An arginine on one of the target's helices stood out at this site, a long, positively charged side chain beside a patch of hydrophobic residues. The target was a DUF86 domain-containing protein from Alphaproteobacteria, and the binder was a helical minibinder of 63 residues. All structures and outcomes described here were computed from models of the interface, not measured.

Target sequence: MRFMSSSDPLKRIADMLEQVMRIESHLAGHDLETFRANALAQDAVERCLERICEAARKIGERLDERYPAVDFPNLRRFGSILRHDYGDVDVEIIWQVAVGRLPLLKAACRTELGL

Starting binder sequence: MKKTKQEQLLEEFNEDAFEKLTNPNLTEKERKKIAAQIIILKLLMGGKVKYKDEKELDRLFAD

Computed backbone of the complex, before any changes:
């Protein structure tokens, strides 16, 4: 019987859930205008988004058909944009991804983890 | 009874972006920049925006 800990998709899913919850903590009490004025929060959320996208990249296509509304293919592609062109990504886009799309990712992660 | 302003802008942007990608004179850099805008739109719209050539997006944004 083979132990599969080093490439365990559940570990990557747990990593994504942790990063989503960190973003929620960083955004607590903000609206778009206070977020736009807070470079520290912006950098923290962007860093968490990069980690989310990297975990999604390592999961590959495993969740794509089960959770089409999350849009894992474009989440993976967004990671490349963040790595190479972060300075060109508007703060409003960071905000809208964080508040508008991550709740769907959070729900998918919780489902996969049995939570 | 009209679509929201955001939905209208995203649909117009999407149609314009696809039209720009039909330009045979685009450099690879220009193509990647336009495709990045499409990826952001698709992500914000939760899959409501469809793009016909998903392999091209994967090629442009592989690592």
């Amino acid at each position: 019987m083979r132990f599969m800990s080093s490439s365990d998709p559940l570990k990557r899913i747990a990593d994504m859930l942790e990063q989503v919850m960190r973003i929620e903590s960083h955004l607590a009490g903000h609206d778009l205008e206070t977020f736009r004025a807070n470079a520290l929060a912006q950098d923290a959320v962007e860093r968490c988004l990069e980690r989310i996208c990297e975990a999604a990249r390592k999961i590959g296509e495993r969740l794509d058909e089960r959770y089409p509304a999350v849009d894992f293919p474009n989440l993976r592609r967004f990671g490349s944009i963040l790595r190479h062109d972060y300075g060109d990504v508007d703060v409003e886009i960071i905000w809208q991804v964080a508040v508008g799309r991550l709740p769907l990712l959070k729900a998918a992660c919780r489902t996969e983890l049995g939570l | 009874m009209k679509k929201t302003k955001q939905e209208q802008l995203l649909e117009e942007f999407n149609e314009d972006a696809f039209e720009k990608l039909t330009n045979p004179n685009l450099t690879e850099k220009e193509r990647k920049k336009i495709a990045a805008q499409i990826i952001i739109l698709k992500l914000l719209m939760g899959g409501k925006v469809k793009y016909k050539d998903e392999k091209e997006l994967d090629r442009l944004f592989a690592d």

In the starting design, the binder's second helix laid Ala36, Ile39, Ile40, Lys42, Leu43 and Leu44 against a target surface made of Asn74, Arg77, Phe78, Ile81, Ile93, Gln96 and Val97. From the binder's third helix, Glu54, Leu57 and Asp58 gathered around that arginine, Arg77, while Phe61 rested on target Ser80 and Ile81. Each variant was made from the running best and compared with it.

## D58M and D63P

Changing D58M and D63P together gave a lower predicted affinity than the starting design. Binder Asp58, in the third helix, had formed a salt bridge with target Arg77, and Asp63, at the end of the binder chain, had only grazed target Arg57, Ser80, Arg83 and His84. The variant could not be placed reliably on the target. Losing a negative charge beside the arginine was a plausible cost, but its effect could not be separated from that of the proline. Neither change was kept.

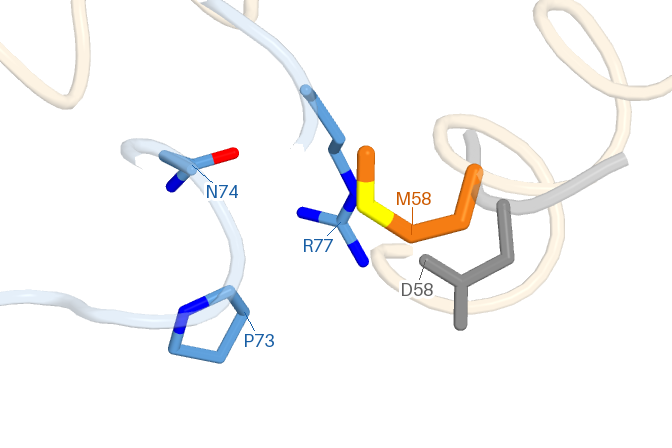
D58M, with the variant laid onto the earlier design's pose near target Pro73, Asn74 and Arg77; in the close-ups, the old side chain is gray, the new one orange and target residues blue. Throughout, dashed lines are the polar contacts of just the one model drawn; the discussion ignores those that don't recur across predictions.

## K42M

With K42M, in the binder's second helix, predicted affinity was higher, and this variant became the running best. Both the lysine and the methionine lay against target Asn74, while further along the interface binder Phe61 gained a contact with target Tyr86. Methionine has much of lysine's length and flexibility without its charge, so it may have been easier to bury at a spot where the lysine made no salt bridge.

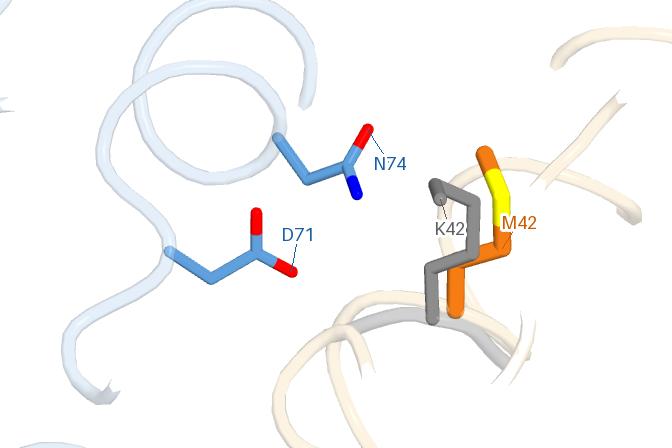
K42M beside target Asp71 and Asn74.

## L57I

L57I left predicted affinity about the same and was not carried forward. Leu57, in the binder's third helix, had leaned on target Arg77, whereas the isoleucine made no consistent contact with the target. Since that loss carried no evident penalty, direct packing on the arginine was probably a minor part of this position's role.

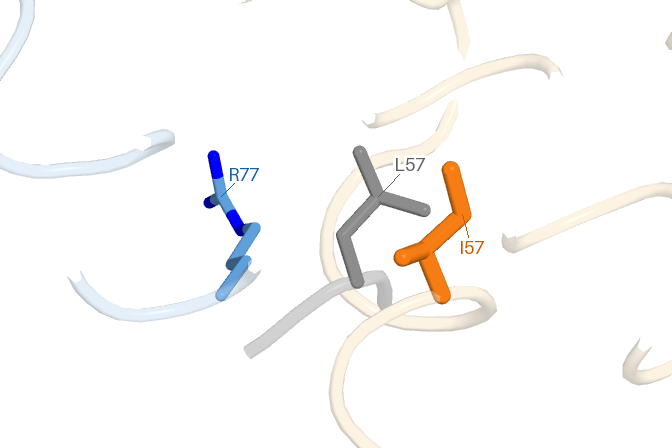
L57I next to target Arg77.

## I40W

For I40W, predicted affinity was lower, so the isoleucine stayed. From the second helix, binder Ile40 had nestled among target Phe78, Ile81 and Ile93. With tryptophan there, the model settled on no dependable binding arrangement. Both side chains are hydrophobic, which pointed to size and shape as the likely problem: a rigid double ring may not fit the space that an isoleucine fills.

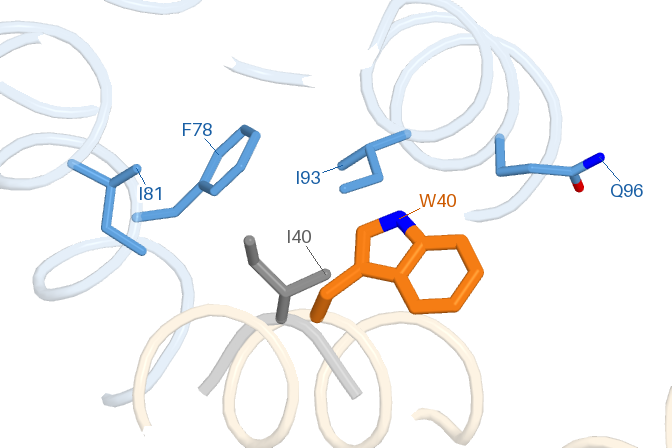
I40W among target Phe78, Ile81, Ile93 and Gln96.

## L57Q

The L57Q variant had lower predicted affinity and was set aside. Binder Leu57 had touched target Arg77, but the glutamine variant's position on the target was too uncertain for its contacts to be read. Isoleucine had been tolerated here even without the arginine contact, so polarity was the more likely cause. A hydrophobic residue at this position may help hold the third helix against the rest of the binder.

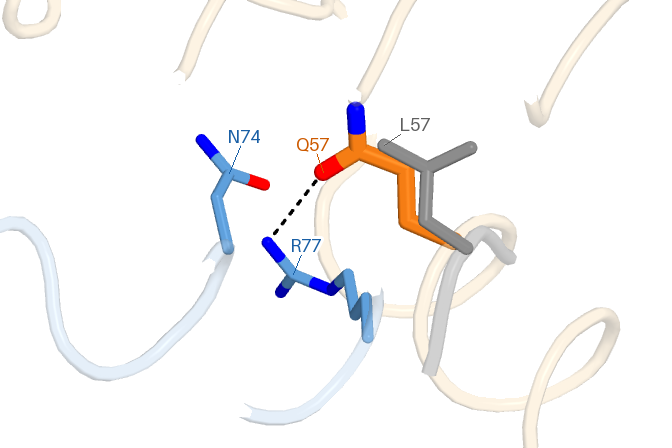
L57Q with target Asn74 and Arg77.

## A36F

A36F made no appreciable difference to predicted affinity. Binder Ala36, in the second helix, had sat against target Ile81, and the phenylalanine kept that contact while also reaching target Val89. Elsewhere, binder Lys32 gained a salt bridge with target Asp85, but both Lys32 and binder Phe61 came away from target Tyr86. There was evidently room for a ring, though the gains and losses may have cancelled. The running best kept its alanine.

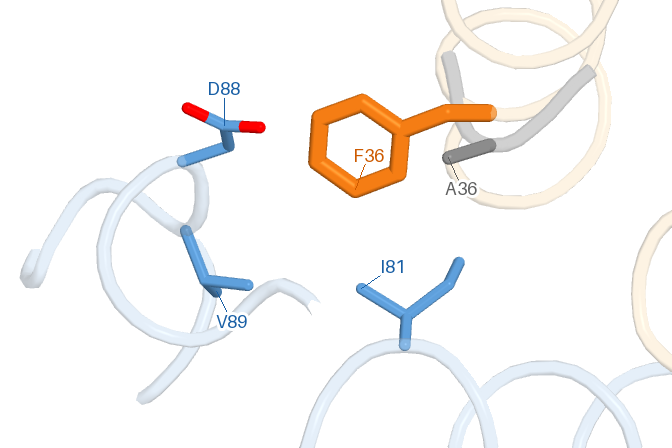
A36F near target Ile81, Asp88 and Val89.

## E54D

After E54D, in the binder's third helix, predicted affinity was essentially unchanged. Aspartate is one methylene group shorter than glutamate, yet it formed a salt bridge with target Arg77 just as binder Glu54 had. The long, flexible arginine could presumably meet a carboxylate at either distance. Glutamate was retained.

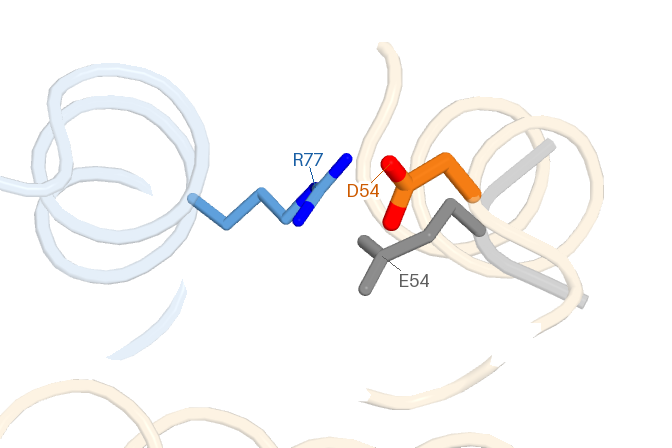
E54D facing target Arg77.

## K33V and L57Q

Pairing K33V with L57Q made predicted affinity far lower, and both changes were dropped. Binder Lys33, in the second helix, had only brushed target Tyr86, and binder Leu57 had rested on target Arg77. No trustworthy complex emerged for the variant. The fall was larger than with L57Q alone, suggesting that valine added a cost in this background. Its weak tendency to form helices was one possible reason, although K33V was not tried by itself.

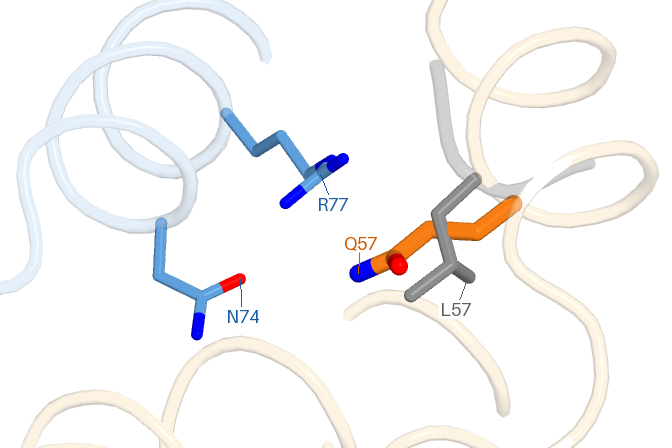
The L57Q change of this pair, with target Asn74 and Arg77.

## L57E

For L57E, predicted affinity was much lower than for the running best, which kept its leucine. Replacing binder Leu57 with an acid might seem to offer target Arg77 another salt bridge, but the variant had no well-defined placement on the target. Across the substitutions here, isoleucine was tolerated, glutamine was costly and glutamate was costlier still. That order fitted a partly buried position that needed a hydrophobic side chain. Repulsion from binder Glu54 and Asp58 may also have contributed.

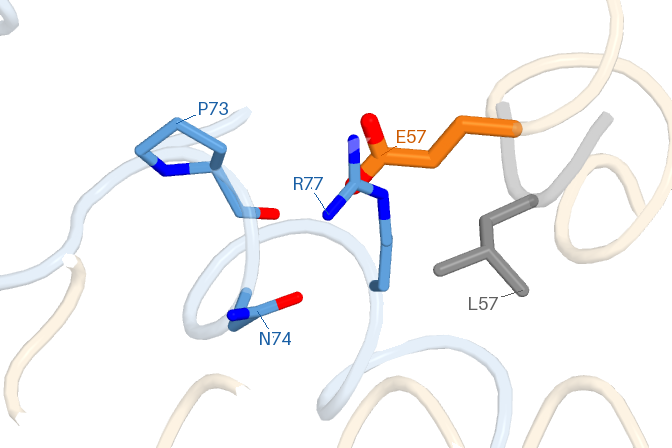
L57E, with the variant superimposed on the earlier design's pose, beside target Pro73, Asn74 and Arg77.

## G46R

G46R also brought a far lower predicted affinity and was not kept. Binder Gly46, in the loop after the second helix, had made only glancing contact with target Ala69, Asp71 and Arg101. With arginine in its place, the binding mode became uncertain. A large positive side chain may have crowded this edge of the interface or repelled target Arg101, and the loop may have relied on backbone angles that glycine adopts most easily.

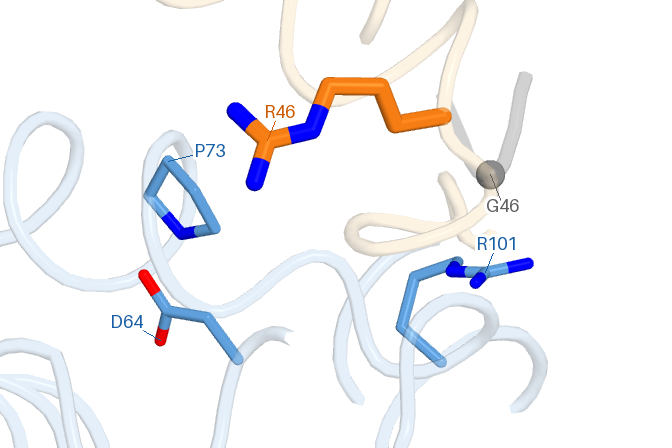
G46R, with the variant overlaid on the earlier design's pose, near target Asp64, Pro73 and Arg101.

## F61L

With F61L, predicted affinity was far higher, and the change joined K42M in the running best. Binder Phe61, in the third helix, had contacted target Ser80, Ile81 and Tyr86. The leucine gave up Ser80, stayed against Ile81 and Tyr86, and added a backbone hydrogen bond with Tyr86. A smaller side chain that was still hydrophobic may have let the end of the helix settle closer to the target loop carrying that tyrosine.

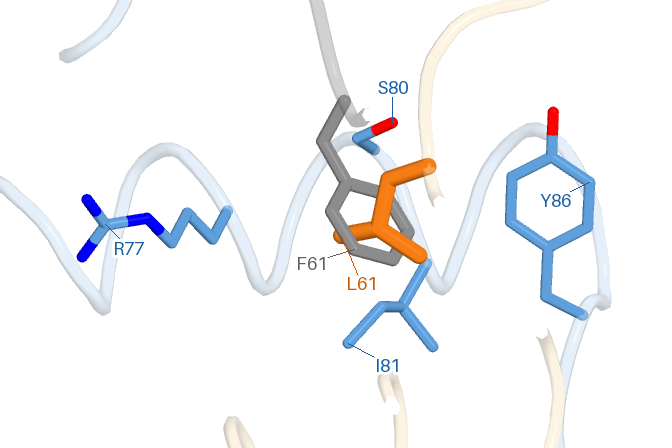
F61L with target Arg77, Ser80, Ile81 and Tyr86.

## I39E

The I39E change sent predicted affinity sharply lower and was discarded. In the second helix, binder Ile39 had lain across target Arg77 and Ile81, whereas the glutamate variant could not be positioned with any certainty. An arginine offers a hydrocarbon stem as well as a charged tip, and together with Ile81 that stem probably formed a greasy surface. Burying a carboxylate there would mean stripping away its water for little return.

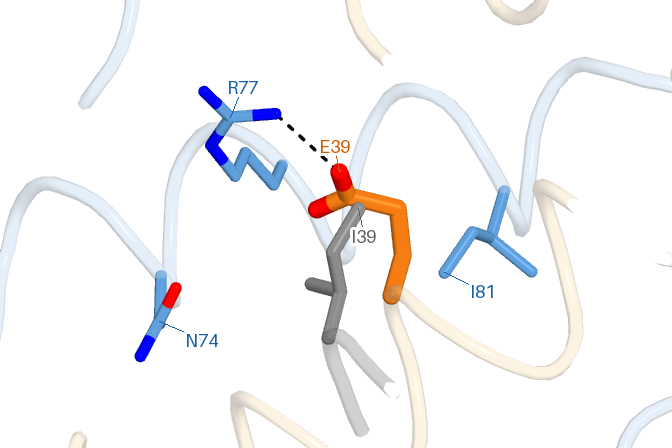
I39E alongside target Asn74, Arg77 and Ile81.

## K33N

With K33N, predicted affinity held roughly level. In the running best, binder Lys33 now formed a salt bridge with target Asp88, while the asparagine merely skimmed target Tyr86 and Gly87. The bridge therefore seemed to contribute little, as is common for charge pairs exposed to water. Lysine remained in place.

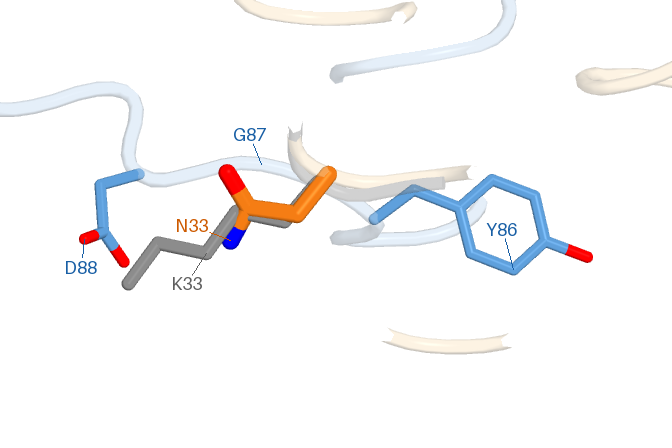
K33N near target Tyr86, Gly87 and Asp88.

## K32M and L43Q

Together, K32M and L43Q gave a much lower predicted affinity, and neither was carried forward. Both lay in the second helix, and the binder now sat differently on the target. Binder Lys32 had rested against target Tyr86, but the methionine found no lasting partner. Binder Leu43 had packed against target Asn74 and Phe78; the glutamine exchanged that packing for a hydrogen bond to Asn74 and kept the backbone hydrogen bond with target Arg101. Losing hydrophobic cover on Phe78 was a plausible cause, though either change could have been responsible.

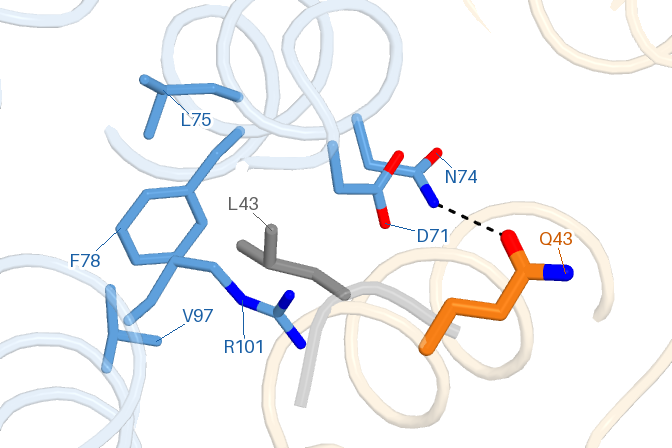
L43Q amid target Asp71, Asn74, Leu75, Phe78, Val97 and Arg101.

## G46S

G46S lowered predicted affinity, so glycine was retained. Where binder Gly46 had scarcely met target Asp71 and Arg101, the serine formed a hydrogen bond with Arg101, and binder Leu43 gained packing against target Val97 and Arg101. However, binder Leu61 lost its backbone hydrogen bond with target Tyr86. As both serine and arginine fared poorly here, the loop may have needed glycine's conformational freedom to seat the binder well along the whole site.

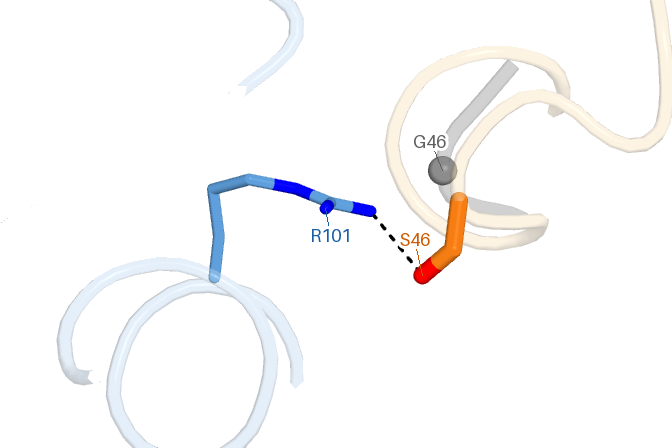
G46S next to target Arg101.

## F13W and L41D

The variant carrying F13W and L41D had higher predicted affinity and became the running best. Neither binder position, 13 in the first helix or 41 in the second, was in sustained contact with the target before or after. The contact gained was elsewhere, between binder Leu43 and target Val97. An indirect shift in the binder's helices was possible, but the contacts did not explain how the changes acted, and neither could be credited alone.

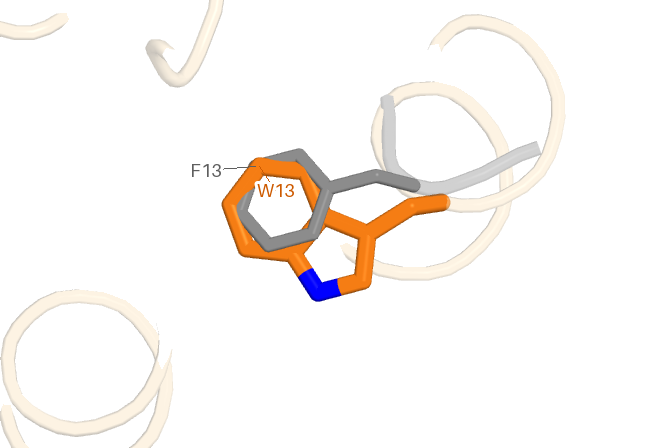
F13W, with no target residue close enough to be drawn.

## L43M and E54Q

When L43M was combined with E54Q, predicted affinity was lower, and the running best took neither change. In the second helix, binder Leu43 had covered target Asn74, Phe78 and Val97. The methionine kept the first two contacts and the backbone hydrogen bond with target Arg101 but lost Val97, and neighbouring binder Met42 came away from Asn74. In the third helix, binder Glu54 had formed a salt bridge with target Arg77, which the neutral glutamine only brushed. Looser packing, the missing charge pair or both may have accounted for the drop.

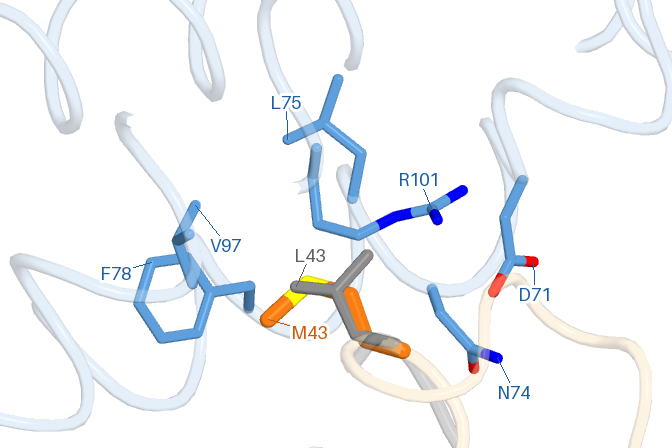
L43M among target Asp71, Asn74, Leu75, Phe78, Val97 and Arg101.

## The overall best design

The best design combined F13W, L41D, K42M and F61L. Its predicted affinity was far higher than that of the starting design, and its interface was modelled with confidence.

Final binder sequence: MKKTKQEQLLEEWNEDAFEKLTNPNLTEKERKKIAAQIIIDMLLMGGKVKYKDEKELDRLLAD

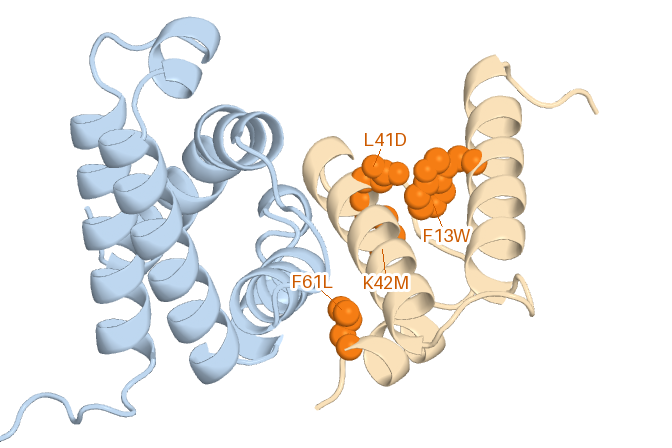
The whole final complex, with the target in pale blue, the binder in pale orange and the side chains that differ from the start as orange spheres.

## What this target wants from a binder

The predictions favored a hydrophobic helix face across target Phe78, Ile81, Ile93 and Val97, supplied by binder Ala36, Ile39, Ile40, Leu43 and Leu44. Medium-sized aliphatic side chains suited its centre, while position 36 accepted either alanine or phenylalanine. At the edges, methionine was preferred to lysine at binder position 42, against target Asn74, and leucine was strongly preferred to phenylalanine at position 61, against target Tyr86.

Around this core, binder Glu54 and Asp58 paired with target Arg77, and aspartate served about as well at position 54. Binder Lys32 lay against target Tyr86, binder Gly47 made a backbone hydrogen bond with target Asp71, and binder Asp63 hydrogen-bonded to target His84. The models also favored leucine or isoleucine at binder position 57, glycine at 46, and the Trp13 and Asp41 pair away from the interface.

The predictions argued against tryptophan at binder position 40, glutamate at 39, polar or charged residues at 57, and serine or arginine at 46. Variants that replaced binder Leu43 or removed an acidic partner of target Arg77 also had lower predicted affinity, though each carried a second change. Near that arginine, the favored pattern was acids at binder positions 54 and 58 and hydrophobic side chains at 39 and 57.